Interviewer: How does an antibody grip a site that mixes exposed prolines, small polar side chains and charges of both signs? The target is a YdaS family helix-turn-helix protein from Laribacter hongkongensis, and the binder is an antibody Fv.

Target sequence: MTLAEYFKKHRGRRVPMAKAMGIDPVYLSQMSCGSKPVPVHRALQIADLTQGEVSVSELRSDLSWLEVKVDFAQAAGHTPRRSLPVAD

Starting design: VH: EVQLVESGGGLVQPGGSLRLSCAASEITISDSNMRWVRQAPGKGLEWVSDIYDGGDTAYADSVKGRFSISRDNSKNTMYLQMSDLRAEDTAVYYCAREGGLRNRENVVWGQGTTVTVSS VL: DIQMTQSPASLSASVGDRVTISCQASQDVYDSLNWYQHKPGRAPKLLIFDASKLATGVPSRFSGSGSGTHFTLTISSLQPEDIATYYCLQQYGSKDTFGGGTKVEIK

Modelled complex:
């Protein structure tokens, strides 16, 4: 789901998420509405904090192949690295 | 065609007030990310203020507390209320509609309106 | 606040030349950087967004590169219509900051 849809589904999570990420809640809102791009490290934080409900590919379409690799590893019961894979 | 038209610029004395308008056609601004950008004579571009889908706002430090961005959905118009104007606020003021989540590169600009702050 | 420093402030080049403009951020802005073209009497135009993505309708001679604190805009073969001032804009965090601009002229 989009980050905006996530916040509609889960009322009251915006401010706690911004605090956990160490960012201004306004910046989180800007990324949620598309006014600001989502840097790759922020996309990974959001995907982790939403337990995958907001995927990395939802936040960064240019990373969709990387997210698919991570999702497959998690579905197979492996413990994936949170960092990007080395040299694909 | 999508079009933005700024108005309300003019000559004002230091300490005065002005309200700029940005009228939109062929889009609904209530669902849009909108901004003001200015350019002082002989200077570069400067971001001034944003209003986002959902109503949150942001301001440059140089204008915070003096300028207020808003929109009137019934008139499909964005405003910049400027108060306590100073000589350094002299500029051409542009409004823009930024792209949303799925089309961030889709930006529309107005032609600009000139504000002159002079004693 | 994040400071953006552009260099050079101006340059002059011949038609067909490769032109490179630099932008330096005072802190890591990752890939949250755009490039704008601004011609006198016209509205600014988005060229490059998110460091390296070419905006729709922008000629392929324009390209952006870099991440973190150092970014470049390249014009592979300068054309007469490319006379303008070019600005970078950082969009990391809640506030935006333009660079000071680079004026490009034809010799």
């Amino acid at each position: 789901m989009t980050l905006a849809e996530y916040f509609k589904k889960h009322r009251g999570r915006r401010v706690p998420m911004a605090k956990a990420m160490g960012i201004d809640p306004v910046y989180l809102s800007q990324m949620s509405c598309g006014s600001k791009p989502v840097p790759v490290h922020r996309a990974l934080q959001i995907a982790d904090l939403t337990q995958g409900e907001v995927s990395v590919s939802e936040l960064r379409s240019d990373l969709s192949w990387l997210e698919v690799k991570v999702d497959f590893a998690q579905a197979a019961g492996h413990t994936p690295r949170r960092s990007l894979p080395v040299a694909d | 065609e999508v079009q933005l038209v700024e108005s309300g610029g003019g000559l004002v004395q230091p300490g005065g007030s002005l309200r700029l308008s940005c009228a939109a056609s062929e889009i609904t601004i209530s669902d849009s990310n909108m901004r003001w950008v200015r350019q002082a004579p002989g200077k570069g571009l400067e971001w001034v203020s944003d209003i986002y889908d959902g109503g949150d706002t942001a301001y440059a430090d140089s204008v915070k507390g003096r300028f207020s961005i808003s929109r009137d959905n019934s008139k499909n118009t964005m405003y910049l209320q400027m108060s306590d104007l100073r000589a350094e606020d002299t500029a051409v003021y542009y409004c823009a509609r930024e792209g949303g989540l799925r089309n961030r590169e889709n930006v529309v600009w107005g032609q600009g309106t000139t504000v002159t702050v002079s004693s | 606040d994040i400071q953006m420093t552009q260099s050079p402030a101006s340059l002059s080049a011949s038609v067909g030349d490769r032109v490179t403009i630099s932008c330096q951020a005072s802190q890591d802005v990752y890939d949250s950087l755009n490039w704008y073209q601004h011609k006198p009497g016209r509205a600014p135009k988005l060229l490059i967004f998110d460091a390296s993505k070419l905006a729709t309708g922008v000629p392929s001679r324009f390209s952006g590169s870099g991440s973190g604190t150092h970014f470049t805009l390249t014009i592979s073969s300068l054309q007469p219509e490319d006379i303008a001032t070019y600005y970078c804009l950082q969009q990391y965090g809640s506030k935006d900051t333009f660079g000071g601009g680079t004026k490009v002229e034809i010799k």

Designer: It has to cover the nonpolar patches while replacing the hydrogen bonds that polar groups make with water. At the start, the heavy chain meets the target around S29 to S35, and the light chain reaches D24, K36 to R42, and R60. Numbering runs sequentially along each chain. All structures and binding effects here are computed rather than measured, and may be mistaken.

Interviewer: What does light-chain Q91N do?

Designer: It ranks about the same as the start and is not kept. This CDR-L3 glutamine rests against target K36, and asparagine, the same amide on a shorter stem, does too. The contact seems to tolerate either length.

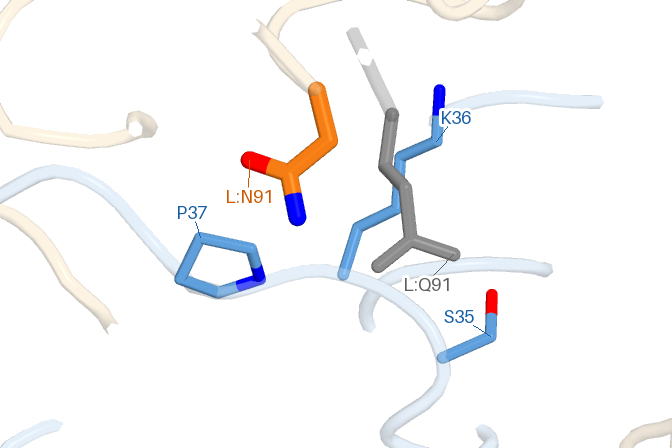
Light-chain Q91N near target S35, K36 and P37, with the old side chain gray, the new one orange and target residues blue. Throughout, dashed lines are the polar contacts of just the one model drawn; the text goes by what most predictions agree on, which may be fewer bonds.

Interviewer: And light-chain Y30E, in CDR-L1?

Designer: That is expected to be a far weaker binder, and it is dropped. The tyrosine lies against target P39 and H41. With glutamate, the complex cannot be placed reliably, so the new contacts are unknown. A flexible, charged side chain is probably a poor substitute for a flat ring against proline and histidine.

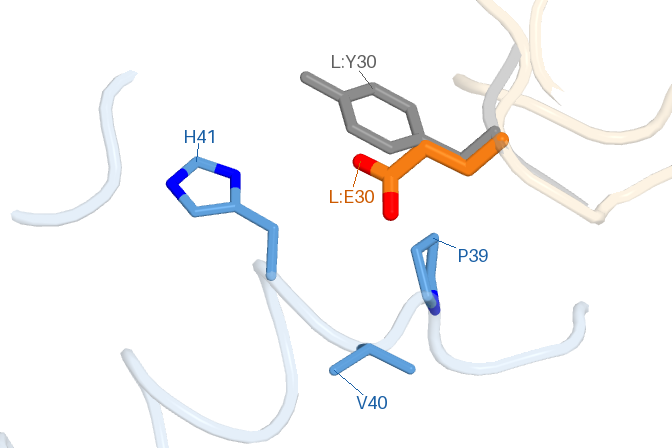
Light-chain Y30E beside target P39, V40 and H41.

Interviewer: What about light-chain Y30W?

Designer: Tryptophan is predicted to strengthen binding, making this the best design so far. It meets the same target residues, P39 and H41. Its broader ring system plausibly covers them more fully, which, alongside the glutamate result, suggests that this patch favors aromatic surface.

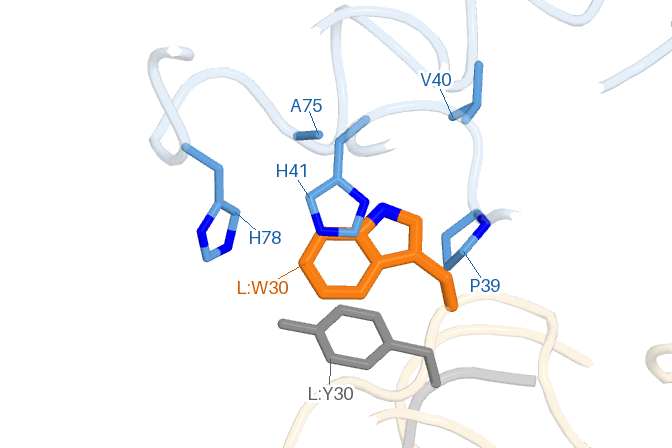
Light-chain Y30W with target P39, V40, H41, A75 and H78.

Interviewer: How does light-chain Q91N fare with that tryptophan present?

Designer: It ranks level with the best design so far, so glutamine stays. The asparagine now touches target P37 as well as K36, while heavy-chain R104 loses its contact with K36. The gain and loss may simply offset each other.

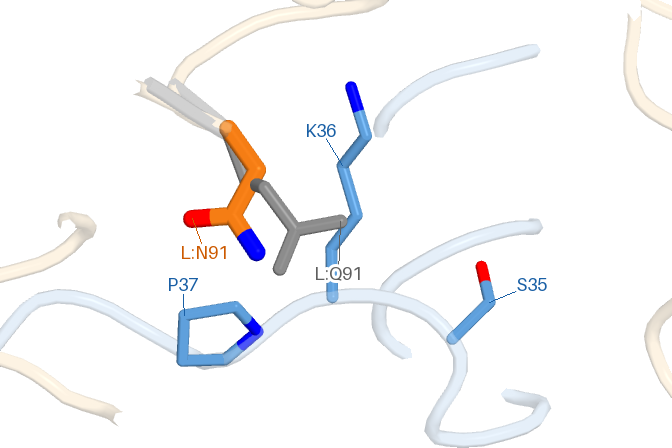
Light-chain Q91N alongside target S35, K36 and P37.

Interviewer: What happens with light-chain K95D?

Designer: The design ranks worse and is set aside. The CDR-L3 lysine only grazes target K36, whereas the aspartate version hydrogen-bonds to K36 through its own backbone. That does not explain the decline. An acid near a lysine sounds attractive, but no new salt bridge appears, and light-chain D96 already supplies one.

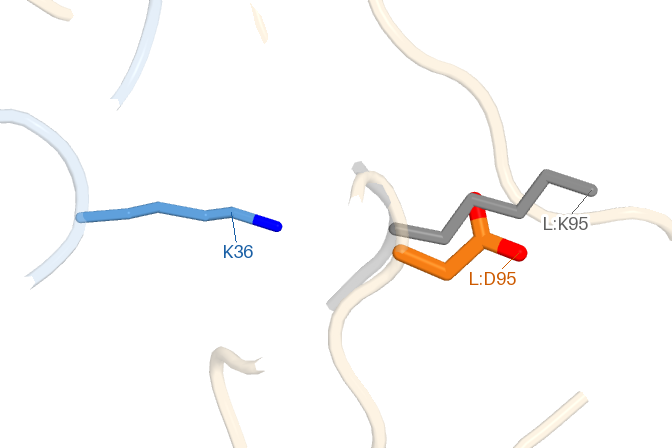
Light-chain K95D next to target K36.

Interviewer: On the heavy chain, what does N33T do in CDR-H1?

Designer: Predicted binding is essentially unchanged, and the asparagine stays. Threonine keeps the contact with target S35 but gives up the hydrogen bond to the backbone of C33. Heavy-chain Y52 also trades its contacts with target C33 and S35 for one with V26. The asparagine's hydrogen bond therefore looks dispensable.

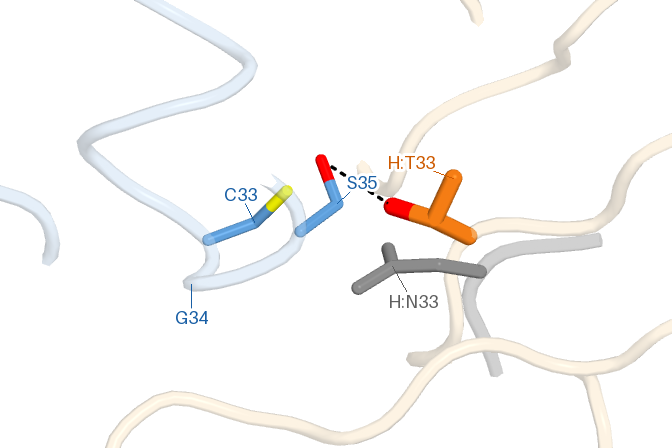
Heavy-chain N33T with target C33, G34 and S35.

Interviewer: And heavy-chain Y52S, in CDR-H2?

Designer: This is a better predicted binder, and it becomes the best design so far. The tyrosine hydrogen-bonds to target Q30 and lies against Q30, C33 and S35, while serine merely brushes S29. However, heavy-chain D50 takes over the bond to Q30, and heavy-chain D53 comes against C33.

There are losses too: the bond from heavy-chain N33 to the backbone of target C33, the salt bridge from heavy-chain R102 to target E58, and the contact of light-chain Y92 with target Y27. Removing the ring may let the neighboring residues settle into a better fit.

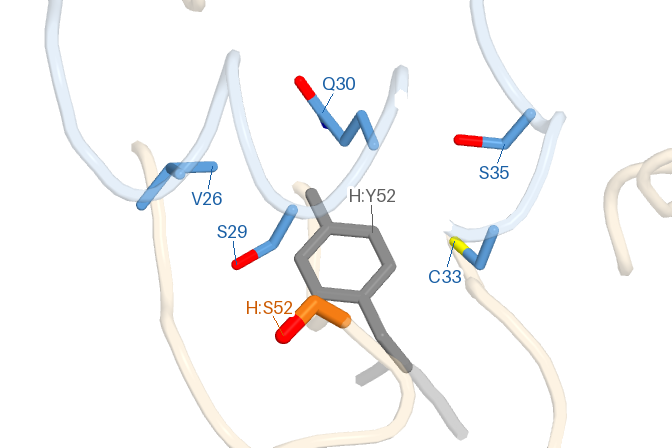
Heavy-chain Y52S among target V26, S29, Q30, C33 and S35.

Interviewer: What comes of heavy-chain A58F?

Designer: It ranks far worse, so alanine stays. This CDR-H2 residue sits at the fringe of target V26, and with phenylalanine there is no trustworthy model of the complex. The ring may be too large for the space, since a faint contact does not guarantee room to grow.

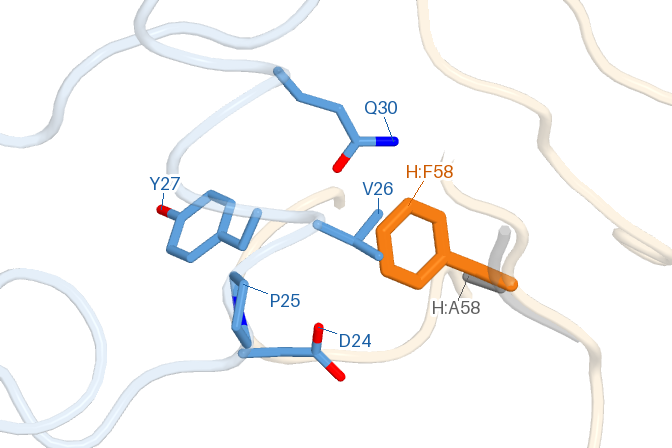
Heavy-chain A58F, laid onto the earlier design's pose, near target D24, P25, V26, Y27 and Q30.

Interviewer: How about heavy-chain L101Y, in CDR-H3?

Designer: It is expected to bind about as well as the best design so far and is not adopted. Leucine touches target T2, C33 and G34, and its backbone bonds to that of C33. Tyrosine retains only T2 among those partners but hydrogen-bonds to the side chain and backbone of target E58, while heavy-chain R102 regains its salt bridge there. This looks like an even exchange.

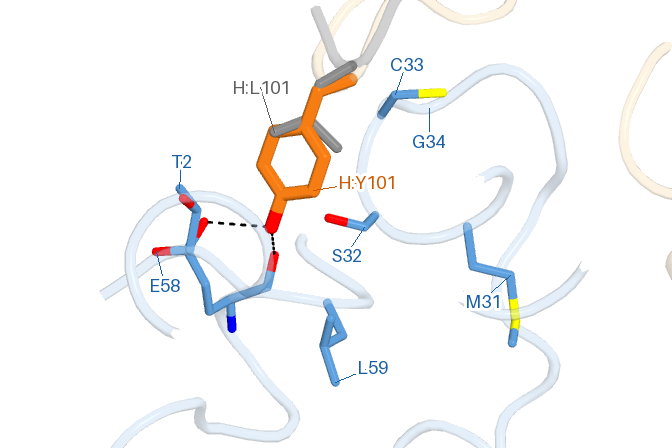
Heavy-chain L101Y with target T2, M31, S32, C33, G34, E58 and L59.

Interviewer: What does heavy-chain D53Y do?

Designer: It is predicted to weaken binding greatly and is discarded. Both aspartate and tyrosine touch target C33 from CDR-H2, but with tyrosine, heavy-chain R104 loses target G34 and light-chain D50 loses target P37. Losses in both chains suggest that the bulky ring shifts how the whole antibody sits.

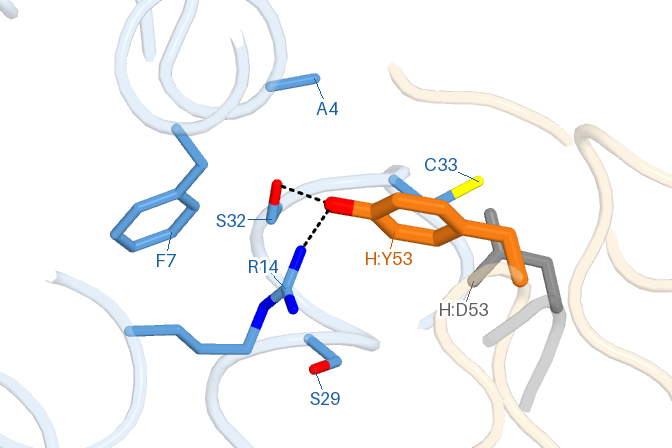
Heavy-chain D53Y near target A4, F7, R14, S29, S32 and C33.

Interviewer: And heavy-chain S52G?

Designer: Glycine gives a poorer predicted binder, so serine remains. The light touch on target S29 disappears, heavy-chain D53 leaves target C33, and heavy-chain R35 ends up near the likewise positive target K36. Glycine may make the loop too flexible. Taken with the tyrosine result, this suggests that the position suits a small side chain better than a large one or none.

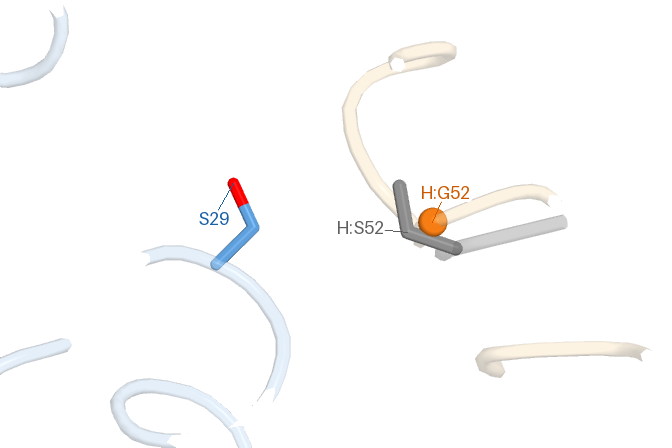
Heavy-chain S52G beside target S29.

Interviewer: What about light-chain S32L?

Designer: That design ranks far below the best design so far and is not carried forward. The CDR-L1 serine just reaches target P37 and P39, and with leucine the binding arrangement is too uncertain to read. Prolines might seem good partners for a hydrophobic residue, but the gap may be too narrow for a branched one.

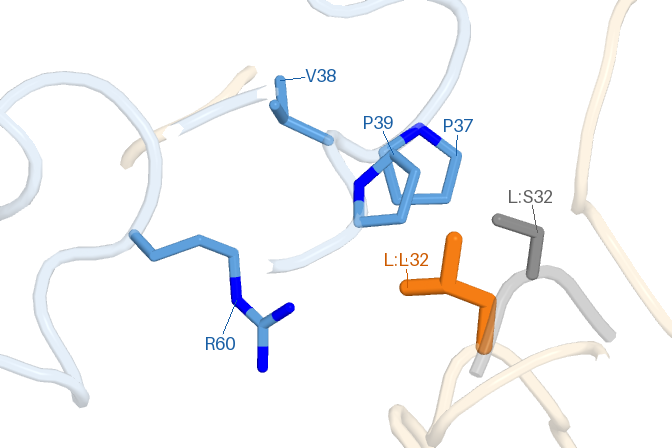
Light-chain S32L with target P37, V38, P39 and R60.

Interviewer: How does heavy-chain N33S fare?

Designer: It is expected to be a stronger binder and is now the best design so far. In this setting, asparagine touches and hydrogen-bonds to target S35, whereas serine bonds to target Q30. Heavy-chain D50 also gains a salt bridge with target K36. These gains apparently outweigh heavy-chain R35 approaching that same lysine, heavy-chain D53 leaving target C33, and light-chain S94 leaving target V26. Threonine has a hydroxyl too, but its neutral result comes with heavy-chain Y52 present, so the two cannot be compared directly.

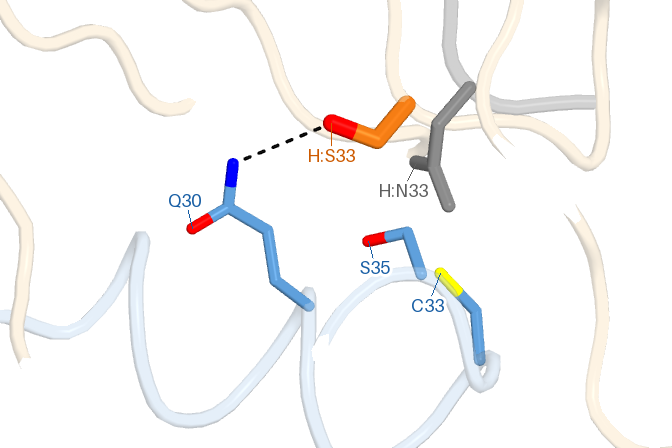
Heavy-chain N33S with target Q30, C33 and S35.

Interviewer: What happens with light-chain G93P?

Designer: Predicted binding weakens, and glycine is retained. Proline preserves the backbone hydrogen bond to target K36, and both it and light-chain Y92 gain contact with target Y27. The contacts do not account for the drop, though proline's rigid ring may strain CDR-L3.

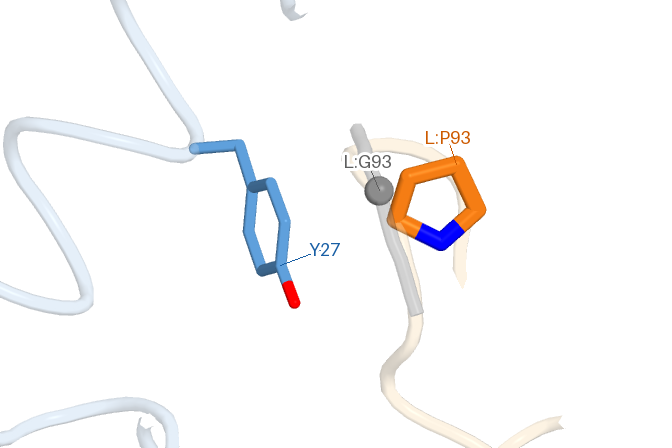
Light-chain G93P next to target Y27.

Interviewer: And heavy-chain G100Y?

Designer: It ranks about equal to the best design so far and is not kept. Glycine skims target C33 and G34 from CDR-H3, and tyrosine only skims those and S35. Heavy-chain S33 gains contact with target Q30 and a backbone bond to S35, and heavy-chain D53 returns to target C33, without a net benefit. The ring seems to be tolerated but little used.

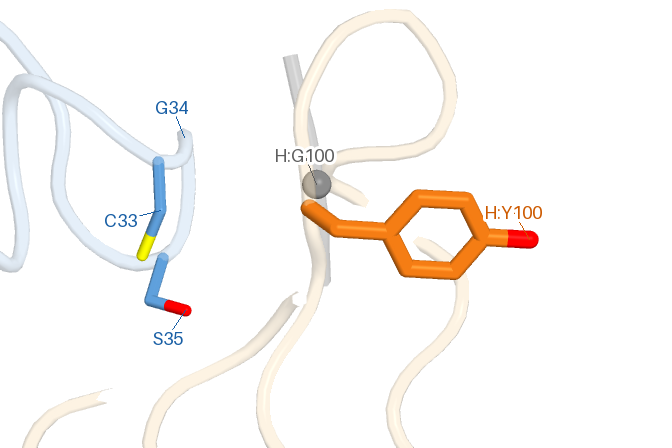
Heavy-chain G100Y with target C33, G34 and S35.

Interviewer: Which design is best overall?

Designer: The one combining light-chain Y30W with heavy-chain N33S/Y52S. It ranks far better than the start, and its interface is predicted with confidence.

Final design: VH: EVQLVESGGGLVQPGGSLRLSCAASEITISDSSMRWVRQAPGKGLEWVSDISDGGDTAYADSVKGRFSISRDNSKNTMYLQMSDLRAEDTAVYYCAREGGLRNRENVVWGQGTTVTVSS VL: DIQMTQSPASLSASVGDRVTISCQASQDVWDSLNWYQHKPGRAPKLLIFDASKLATGVPSRFSGSGSGTHFTLTISSLQPEDIATYYCLQQYGSKDTFGGGTKVEIK

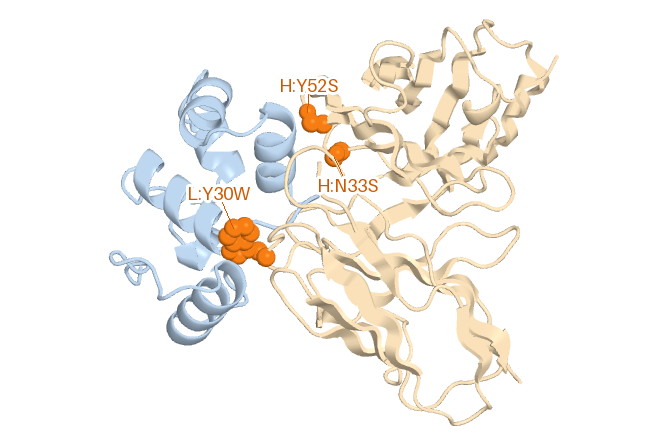
The whole final complex, with the target pale blue, the binder pale orange and the side chains that differ from the start as orange spheres.

Interviewer: So what does this target want from a binder?

Designer: The predictions favor aromatic cover over target P39 and H41, from light-chain W30 and Y92. Around target Q30, they favor small polar side chains at heavy-chain positions 33 and 52, with heavy-chain S33 and D50 supplying the hydrogen bonds.

The modelled interface also pairs target K36 with heavy-chain D50 and light-chain D96, target R60 with light-chain D31, and target D62 with light-chain K53. Heavy-chain G99, L101 and R104 bond to the target backbone from C33 to S35. None of those salt-bridge partners is tested by substitution, so their individual worth is uncertain.

The predictions argue against bulky residues at heavy-chain 53 and 58 or light-chain 32, acids at light-chain 30 or 95, glycine at heavy-chain 52 and proline at light-chain 93. They favor a larger ring where a ring already fits, and compact side chains where the loops appear to need room.